Biochemist: The target is a HicA family addiction module toxin from an unclassified member of the Parcubacteria group: MQPDIPSDCSQKRFLKACKKAGLIIDYYGGKGSHAKAIDPKTNQFITVQNKLHRIIIKEKIKILNAWGYIISL

The starting binder is an antibody Fv: VH: QVQLVQSGGGVVQPGRSLKLSCLASGYSISDYDMNWVKQRPGRGLEWIGRIADDGSEIHYNQDFKDRFTISRDKSKNTLYLQMNSLRPEDTAVYYCAREGDMKLADWGQGTLVTVSS VL: DIQMTQSPSTLSASVGDRVTITCKASENIRKQLSWYQQKPGKAPKLLIYGASTLQTGVPSRFSGSGSGTDFTLTISSLQPDDFATYYCGQTGNSNITFGQGTKVEVK

Folding the sequences together gives this model.
């Protein structure tokens, strides 16, 4: 299930939720200031920017849900 | 409904400058990294660079860093490529593309630049 | 930078053939690999991302596999619409690099 999605979210907040859900966080392995959230089951990752607006939060959560993770912000 | 409409190409003499435009609709360019890609006639795709969603960083392929500049105007939802000191080898189709996770899913139609003496 | 090498450079095939194109990365890019189709005069069209995820609207005869450095695009039964040039592209680091392309042409 999806909770209410905020209008924006910091990288730190989003990565904390990813880590809680079981993703591996690489703070410095992304492109520039972006971090990585890595699926330990498949070794694939998404990048997480400094500030995420609502549409981006929804897109990231949709991907992570498809990987089997529930994200609670 | 995402659409990238390109403009600003044409025929120019060597040594001149040209500025390409890429107008986005259906989304805000402040939400996604945006890219430029070059394709010379009969050749493959070559990444030029990207501007980050928040505009704080611009990453360049080293081959283009000295003569090409990426910029944007958020109020016009438009991405730009400034090309200086143009050479015959810069003759190519130039694409803008919206970057997603693991993909470049949305591409402009391409802009032909011909550098000819 | 990460080098992407495609094989073959050109492939002659007939409608109905199974077509396989490979892409090798010079270093580990996990699953951060996409495949694009391009026809003359047109922009590239995304087919597959994340090595194996089919883009919405792309026919199921296209599939992708691989992880790490070795990746494969497969067309299970070539159709007339599939004669085109194919590119792999990597997003495993901050730079994007493409393979040199594979032209699939009529035998």
């Amino acid at each position: 299930m999806q909770p209410d999605i905020p209008s924006d979210c910091s990288q730190k907040r989003f990565l904390k939720a990813c880590k809680k859900a079981g993703l591996i966080i690489d703070y410095y392995g992304g492109k520039g200031s972006h971090a990585k959230a890595i699926d330990p089951k498949t070794n694939q990752f998404i990048t997480v920017q400094n500030k995420l607006h609502r549409i981006i939060i929804k897109e990231k959560i949709k991907i992570l849900n498809a990987w089997g993770y529930i994200i609670s912000l | 409904q995402v659409q990238l409409v390109q403009s600003g190409g044409g025929v120019v003499q060597p040594g001149r400058s040209l500025k390409l435009s890429c107008l986005a609709s259906g989304y805000s360019i402040s939400d996604y990294d945006m890219n430029w890609v070059k394709q010379r006639p009969g050749r493959g795709l070559e990444w030029i660079g990207r501007i980050a969603d928040d505009g704080s960083e611009i990453h360049y392929n080293q081959d283009f860093k000295d003569r090409f500049t990426i910029s944007r105007d958020k109020s016009k939802n438009t991405l730009y490529l400034q090309m200086n000191s143009l050479r015959p080898e810069d003759t190519a189709v130039y694409y803008c593309a919206r970057e997603g996770d693991m993909k470049l899913a949305d591409w402009g139609q391409g802009t032909l630049v011909t550098v000819s003496s | 930078d990460i080098q992407m090498t495609q094989s073959p450079s050109t492939l002659s095939a007939s409608v109905g053939d199974r077509v396989t194109i490979t892409c090798k990365a010079s270093e580990n890019i996990r699953k951060q690999l996409s495949w694009y189709q391009q026809k003359p005069g047109k922009a590239p069209k995304l087919l597959i991302y994340g090595a194996s995820t089919l883009q919405t609207g792309v026919p199921s005869r296209f599939s992708g596999s691989g992880s790490g450095t070795d990746f494969t695009l497969t067309i299970s039964s070539l159709q007339p619409d599939d004669f085109a040039t194919y590119y792999c592209g990597q997003t495993g680091n901050s730079n994007i690099t493409f393979g040199q392309g594979t032209k699939v042409e009529v035998k």

With heavy chain (HC) and light chain (LC) each numbered sequentially, what does the site look like?

Structural biologist: Each effect reflects how a predictive model rates the interface, so structures and outcomes alike are computed, not measured.

The HC grips a target loop, where HC D33 and E99 form salt bridges with target K31. It also meets a helix, with HC Y32 against target I56 and E59, and HC D101 paired with target K60. LC R30, K31 and Q32 line a strand running from target N43 to F45.

Biochemist: What happens in the first trial, with HC E57D and LC K31R?

Structural biologist: Predicted affinity increases greatly, and this variant becomes the reference, the best design so far, on which further mutations are made. HC E57 touches target G32 and hydrogen bonds to target S33, whereas the shorter aspartate has no steady contact. LC R31 rests against target Q44, as the lysine does. HC H59 and LC S94 also lose contact with target K31. These changes don't explain the gain, and neither mutation can be credited alone.

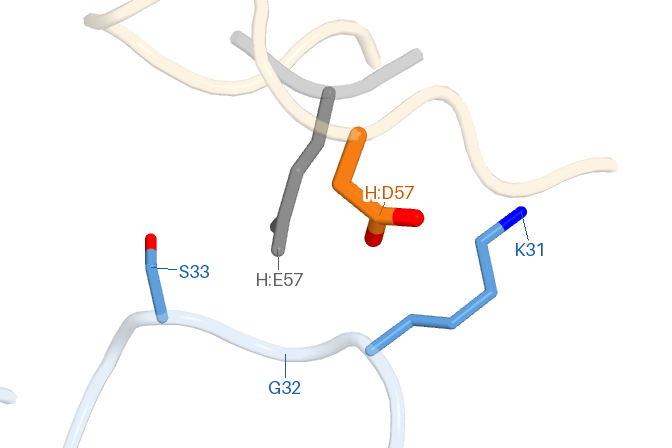
HC E57D near target K31, G32 and S33, with the old side chain gray, the new one orange and target residues blue. In every panel, a dashed line is a polar contact in that particular model; the text goes by what most predictions agree on, which may be fewer bonds.

Biochemist: How about HC D31F with HC D101S?

Structural biologist: That pair is predicted to be very harmful. In the reference, HC D31 hydrogen bonds to target H53 and touches target I56. HC D101 lies against target I46 and I63, bonds to the target T47 backbone and forms its salt bridge with target K60. The variant cannot be placed reliably, so its contacts are unknown, but neither replacement offers a negative charge.

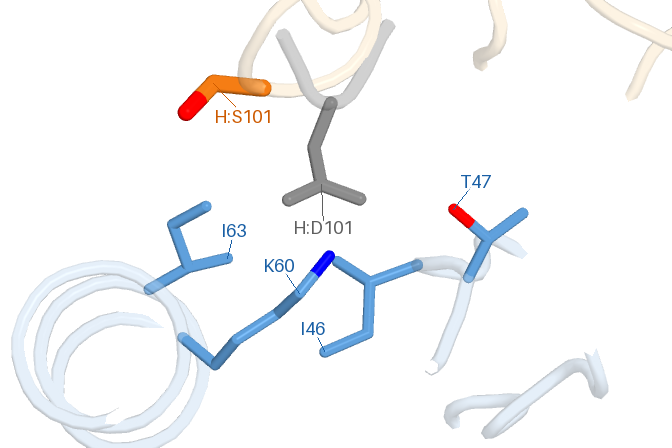
HC D101S laid onto the earlier design's pose, with target I46, T47, K60 and I63.

Biochemist: What does LC R30S do?

Structural biologist: The modelled interaction gets much weaker. Arginine lies along target N43 and F45, hydrogen bonding to both the side chain and backbone of that asparagine. Serine instead bonds to the backbone of target T42 and Q44, and HC D53 loses its hydrogen bond to target Q49. The new bonds apparently cannot replace what the long side chain provides.

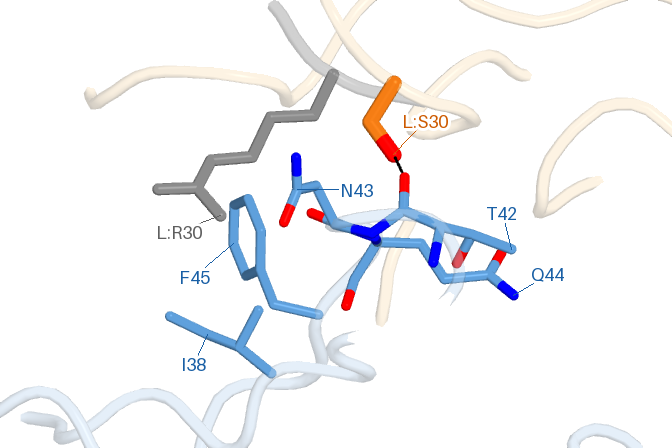
LC R30S beside target T42, N43, Q44 and F45.

Biochemist: And HC D53Y together with HC D101V?

Structural biologist: This variant is predicted to bind far more weakly. It removes the aspartate that hydrogen bonds to target Q49 and the one that pairs with target K60. Valine might seem suited to target I46 and I63, but its side chain can form neither a salt bridge nor a hydrogen bond. No dependable binding geometry emerges, and the two effects can't be separated.

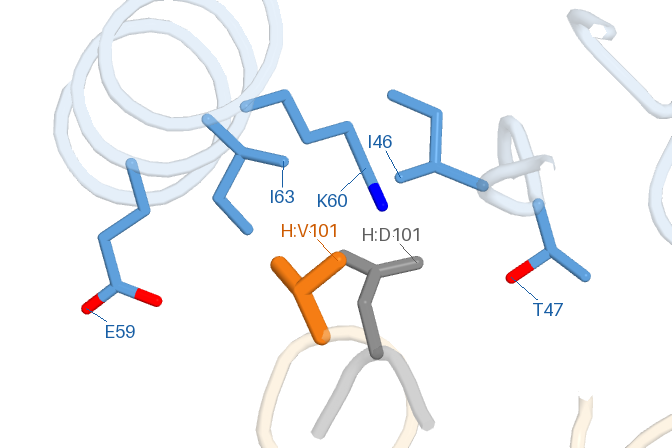
HC D101V with target I46, T47, E59, K60 and I63.

Biochemist: What comes of HC A52L?

Structural biologist: It is predicted to be beneficial, and joins HC E57D and LC K31R in the new reference. Alanine only grazes target H34, while leucine reaches both target K31 and H34. The larger nonpolar side chain probably fills space against the lysine's hydrocarbon stem and the histidine ring. The hydrogen bond from HC D53 to target Q49 disappears here too, which suggests it is dispensable.

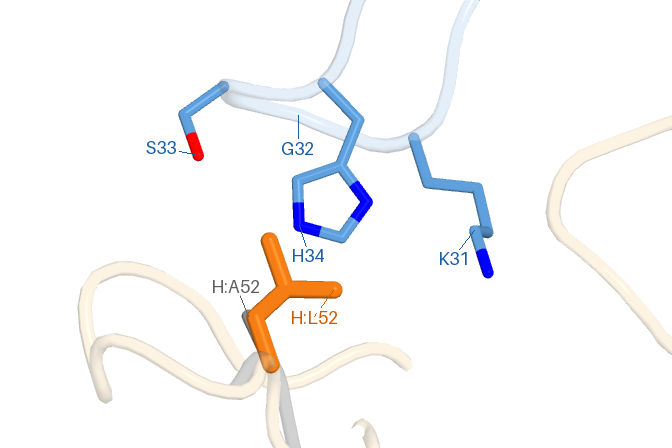
HC A52L beside target K31, G32, S33 and H34.

Biochemist: How does HC Y32K fare alongside LC Q32Y?

Structural biologist: Predicted affinity decreases sharply. HC Y32 normally covers target I56 and hydrogen bonds to target E59, while LC Q32 sits against target F45 and bonds to its backbone. On paper, lysine could pair with the glutamate and tyrosine could stack on the phenylalanine, but the variant's placement is too uncertain to support either idea. Either mutation could be responsible.

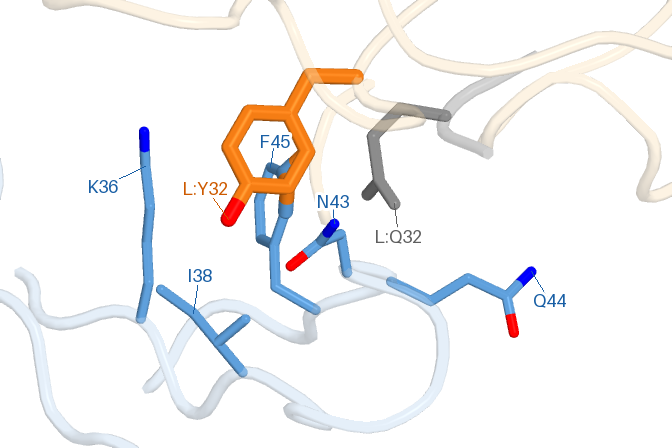
LC Q32Y with target K36, I38, N43, Q44 and F45.

Biochemist: What about two asparagines, LC R30N and LC R31N?

Structural biologist: Together they are predicted to be strongly deleterious. LC N30 still touches target N43 and F45, and LC N31 still touches target Q44. However, the arginines of the current reference hydrogen bond to target N43 and Q44, and those bonds vanish. Staying in contact with this strand seems insufficient.

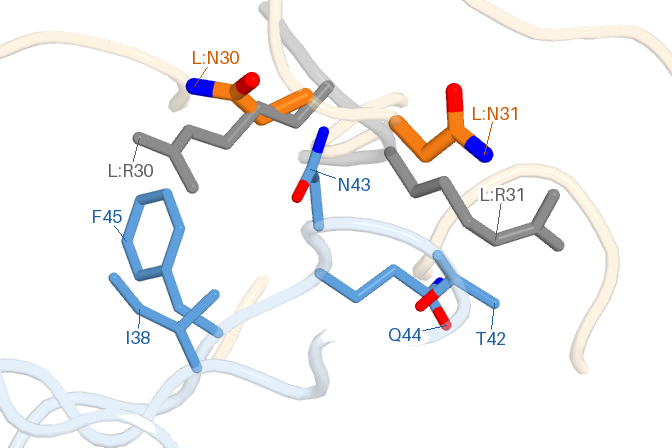
LC R30N and LC R31N along target T42, N43, Q44 and F45.

Biochemist: What is the effect of HC Y32F?

Structural biologist: The variant is predicted to bind more weakly. Phenylalanine keeps the ring against target I56 but, lacking the hydroxyl, loses both the hydrogen bond and the packing with target E59. LC R30 also loses a hydrogen bond to target N43. Tyrosine likely suits this helix because it serves a nonpolar and an acidic neighbor at once.

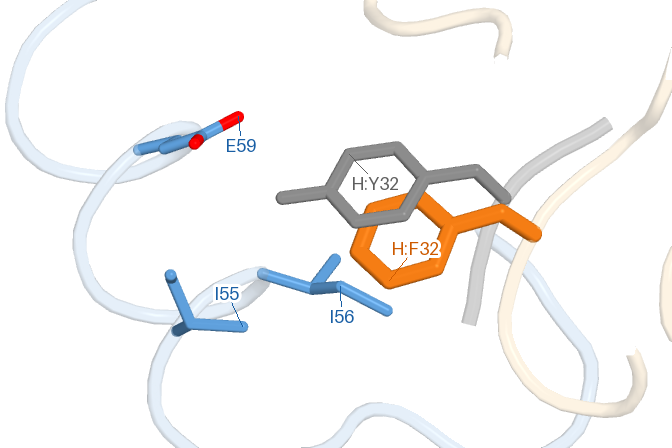
HC Y32F next to target I55, I56 and E59.

Biochemist: Suppose the mutations are HC D33N and HC E99W?

Structural biologist: Then the modelled interaction gets far weaker. Both original residues form salt bridges with target K31, and both replacements are uncharged, with tryptophan adding considerable bulk. There is no trustworthy pose to inspect, but leaving that lysine without its acidic partners is a plausible cause.

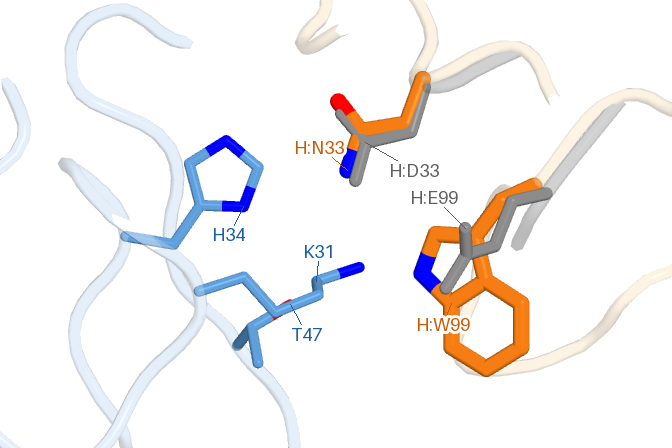
HC D33N and HC E99W laid onto the earlier design's pose, with target K31, H34 and T47.

Biochemist: And HC E99I by itself?

Structural biologist: It is predicted to be highly harmful. Isoleucine cannot reproduce the glutamate's salt bridge with target K31, and the complex again has no reliable arrangement. HC D33 is still present, so one acid beside this lysine appears not to be enough, although isoleucine's branched shape may also matter.

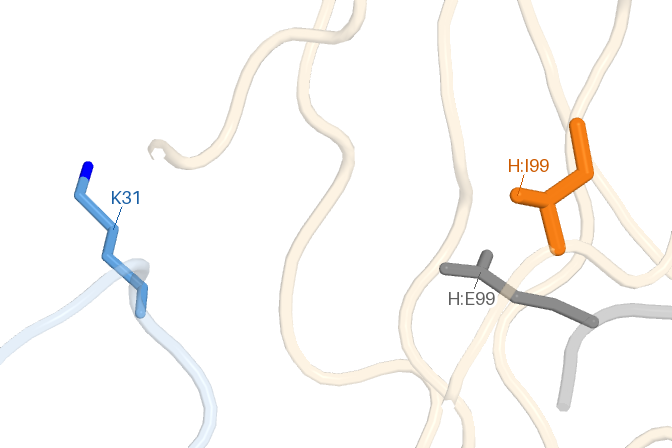
HC E99I with target K31.

Biochemist: Where does LC R31Q lead?

Structural biologist: To a large decrease in predicted affinity. Glutamine touches target Q44 and hydrogen bonds to it, just as arginine does, so the contacts don't account for the result. Arginine's charge or length may contribute, but that is an inference.

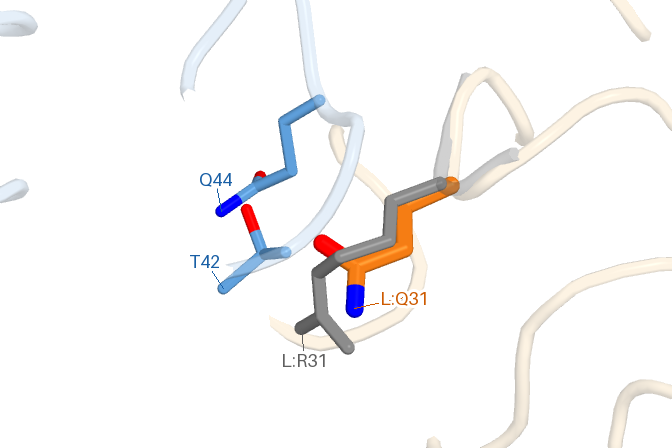
LC R31Q near target T42 and Q44.

Biochemist: What happens with HC D57K plus LC R31Y?

Structural biologist: The combination is predicted to bind much more weakly. HC position 57 only brushes target G32 with either side chain. The tyrosine lies against target T42 and Q44 but lacks arginine's hydrogen bond to the latter. Elsewhere, HC M102 loses contact with target W67, and LC R30 loses a bond to target N43. The previous trial makes losing LC R31 a suspect, though the HC charge reversal could contribute.

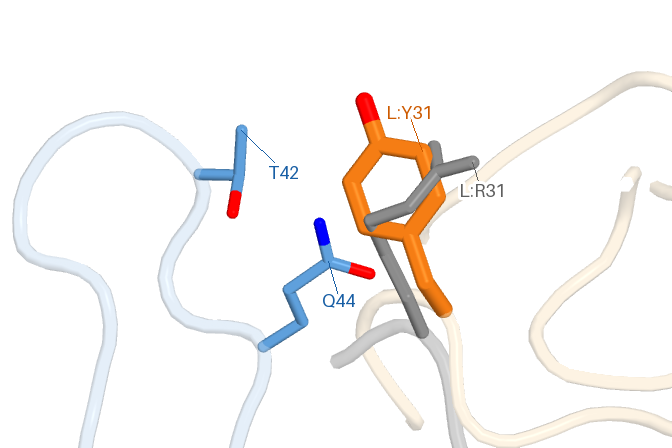
LC R31Y beside target T42 and Q44.

Biochemist: How does HC D33M compare with the reference?

Structural biologist: It is predicted to be severely deleterious. Methionine trades the salt bridge with target K31 for packing against target K31 and H34. HC D53 regains its bond to target Q49, but HC M102 leaves target W67 and LC R30 drops a bond to target N43. HC L52 touches the same two loop residues, so nonpolar contact there seems useful when it adds to the charge pairing and a poor substitute for it.

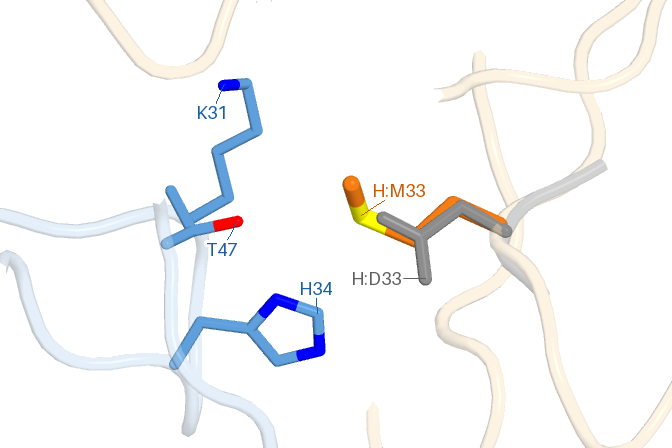
HC D33M with target K31, H34 and T47.

Biochemist: What does LC R30N do on its own?

Structural biologist: Predicted affinity decreases steeply. Asparagine keeps contact with target N43 and the bond to its backbone, but loses the bond to its side chain and the contact with target F45. It also removes a positive charge from near target K36, yet any relief of repulsion is apparently outweighed. So this mutation is costly even with LC R31 intact.

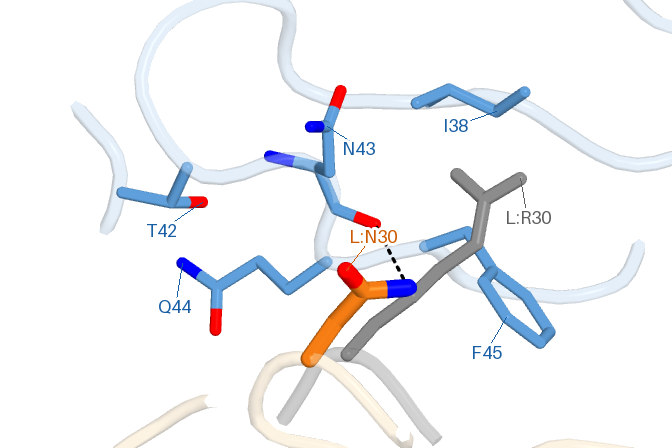
LC R30N near target I38, N43 and F45.

Biochemist: And HC D101S alone?

Structural biologist: The modelled interaction becomes much weaker, even with HC D31 unchanged. The variant has no well-defined pose. Serine is short and neutral, so it probably cannot link target K60 and the target T47 backbone as aspartate does, or cover target I46 and I63 as well. That reading also fits the trial containing HC D101V.

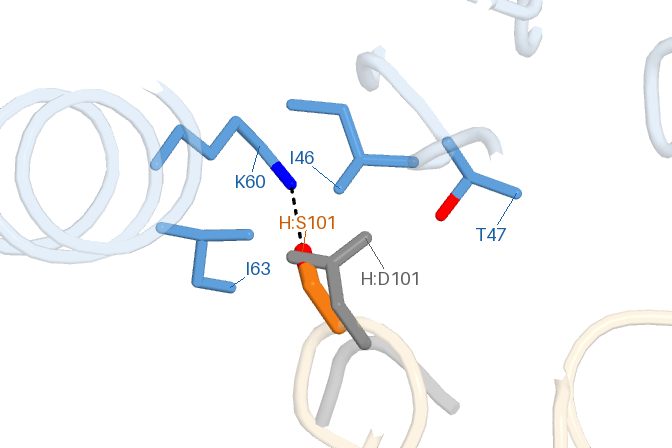
HC D101S among target I46, T47, K60 and I63.

Biochemist: What if HC Y32F comes with LC G92S?

Structural biologist: The pair is predicted to be harmful. Phenylalanine again keeps target I56 and loses target E59. LC G92 has only glancing contact with target K36 and F45, and serine merely skims the latter. The outcome resembles that of HC Y32F alone, with no sign that serine compensates.

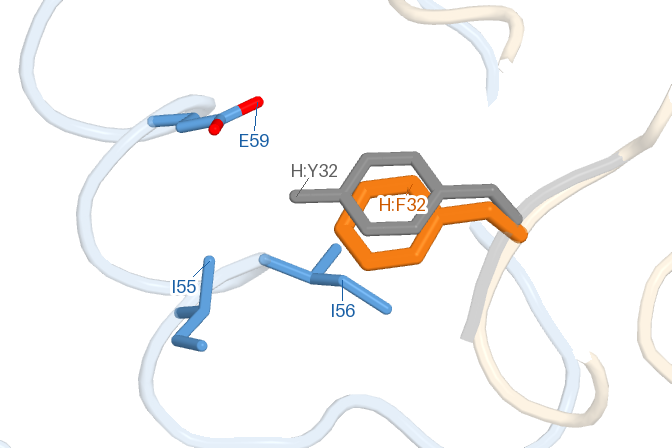
HC Y32F with target I55, I56 and E59.

Biochemist: How do HC D57S and LC R30V fare?

Structural biologist: That variant is predicted to bind far more weakly. HC D57 hardly reaches target G32 in the reference, whereas LC R30 engages target N43 and F45 closely. The new contacts can't be read from so uncertain a structure. The other substitutions of LC R30 point toward valine as the likelier cause, but this trial doesn't isolate it.

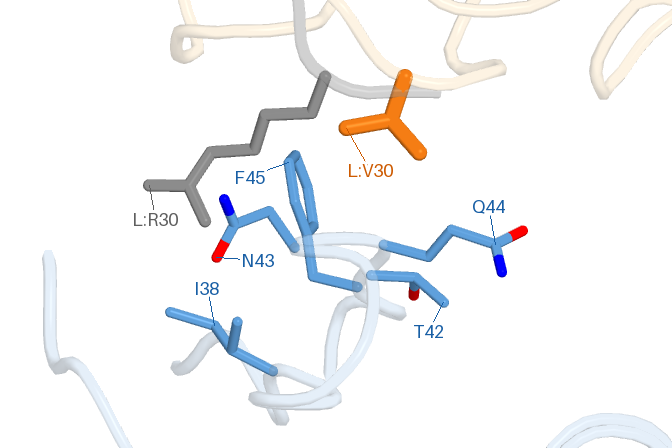
LC R30V near target I38, N43 and F45.

Biochemist: What about LC R30Y?

Structural biologist: It is predicted to be very deleterious. Tyrosine touches target N43 but makes none of arginine's hydrogen bonds to it, and despite its aromatic ring it loses contact with target F45. Size alone seems unable to replace a flexible chain tipped with hydrogen bond donors.

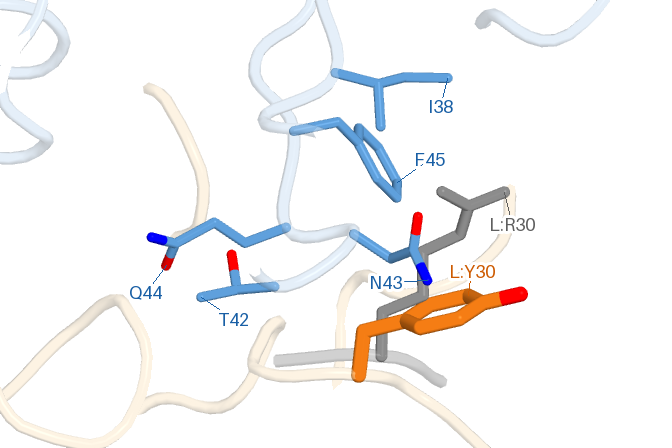
LC R30Y beside target I38, T42, N43, Q44 and F45.

Biochemist: Which design is best overall?

Structural biologist: The one carrying HC A52L, HC E57D and LC K31R: VH: QVQLVQSGGGVVQPGRSLKLSCLASGYSISDYDMNWVKQRPGRGLEWIGRILDDGSDIHYNQDFKDRFTISRDKSKNTLYLQMNSLRPEDTAVYYCAREGDMKLADWGQGTLVTVSS VL: DIQMTQSPSTLSASVGDRVTITCKASENIRRQLSWYQQKPGKAPKLLIYGASTLQTGVPSRFSGSGSGTDFTLTISSLQPDDFATYYCGQTGNSNITFGQGTKVEVK

It is predicted to bind much more tightly than the start, and its interface is modelled with confidence.

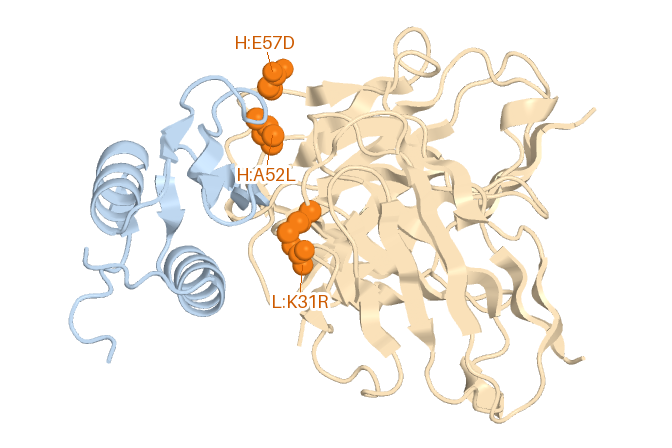
The whole final complex, with the target pale blue, the binder pale orange and the side chains changed by HC A52L, HC E57D and LC K31R as orange spheres.

Biochemist: So what does this target want from a binder?

Structural biologist: The predictions favor acids facing two target lysines: HC D33 and E99 at target K31, and HC D101 at target K60. They favor leucine over alanine at HC 52, against target K31 and H34, and tyrosine at HC 32, with its ring on target I56 and its hydroxyl available to target E59.

Along the target strand from N43 to F45, they favor arginines at LC 30 and 31. LC Q32 and HC D31 add hydrogen bonds, and HC D57 makes little contact, but these positions change only in paired mutations, so their individual value is unresolved.

The predictions argue against neutralizing the salt-bridging acids, removing the hydroxyl of HC Y32, or replacing either LC arginine with a shorter or aromatic side chain. Extra nonpolar contact is favored where it leaves those interactions in place.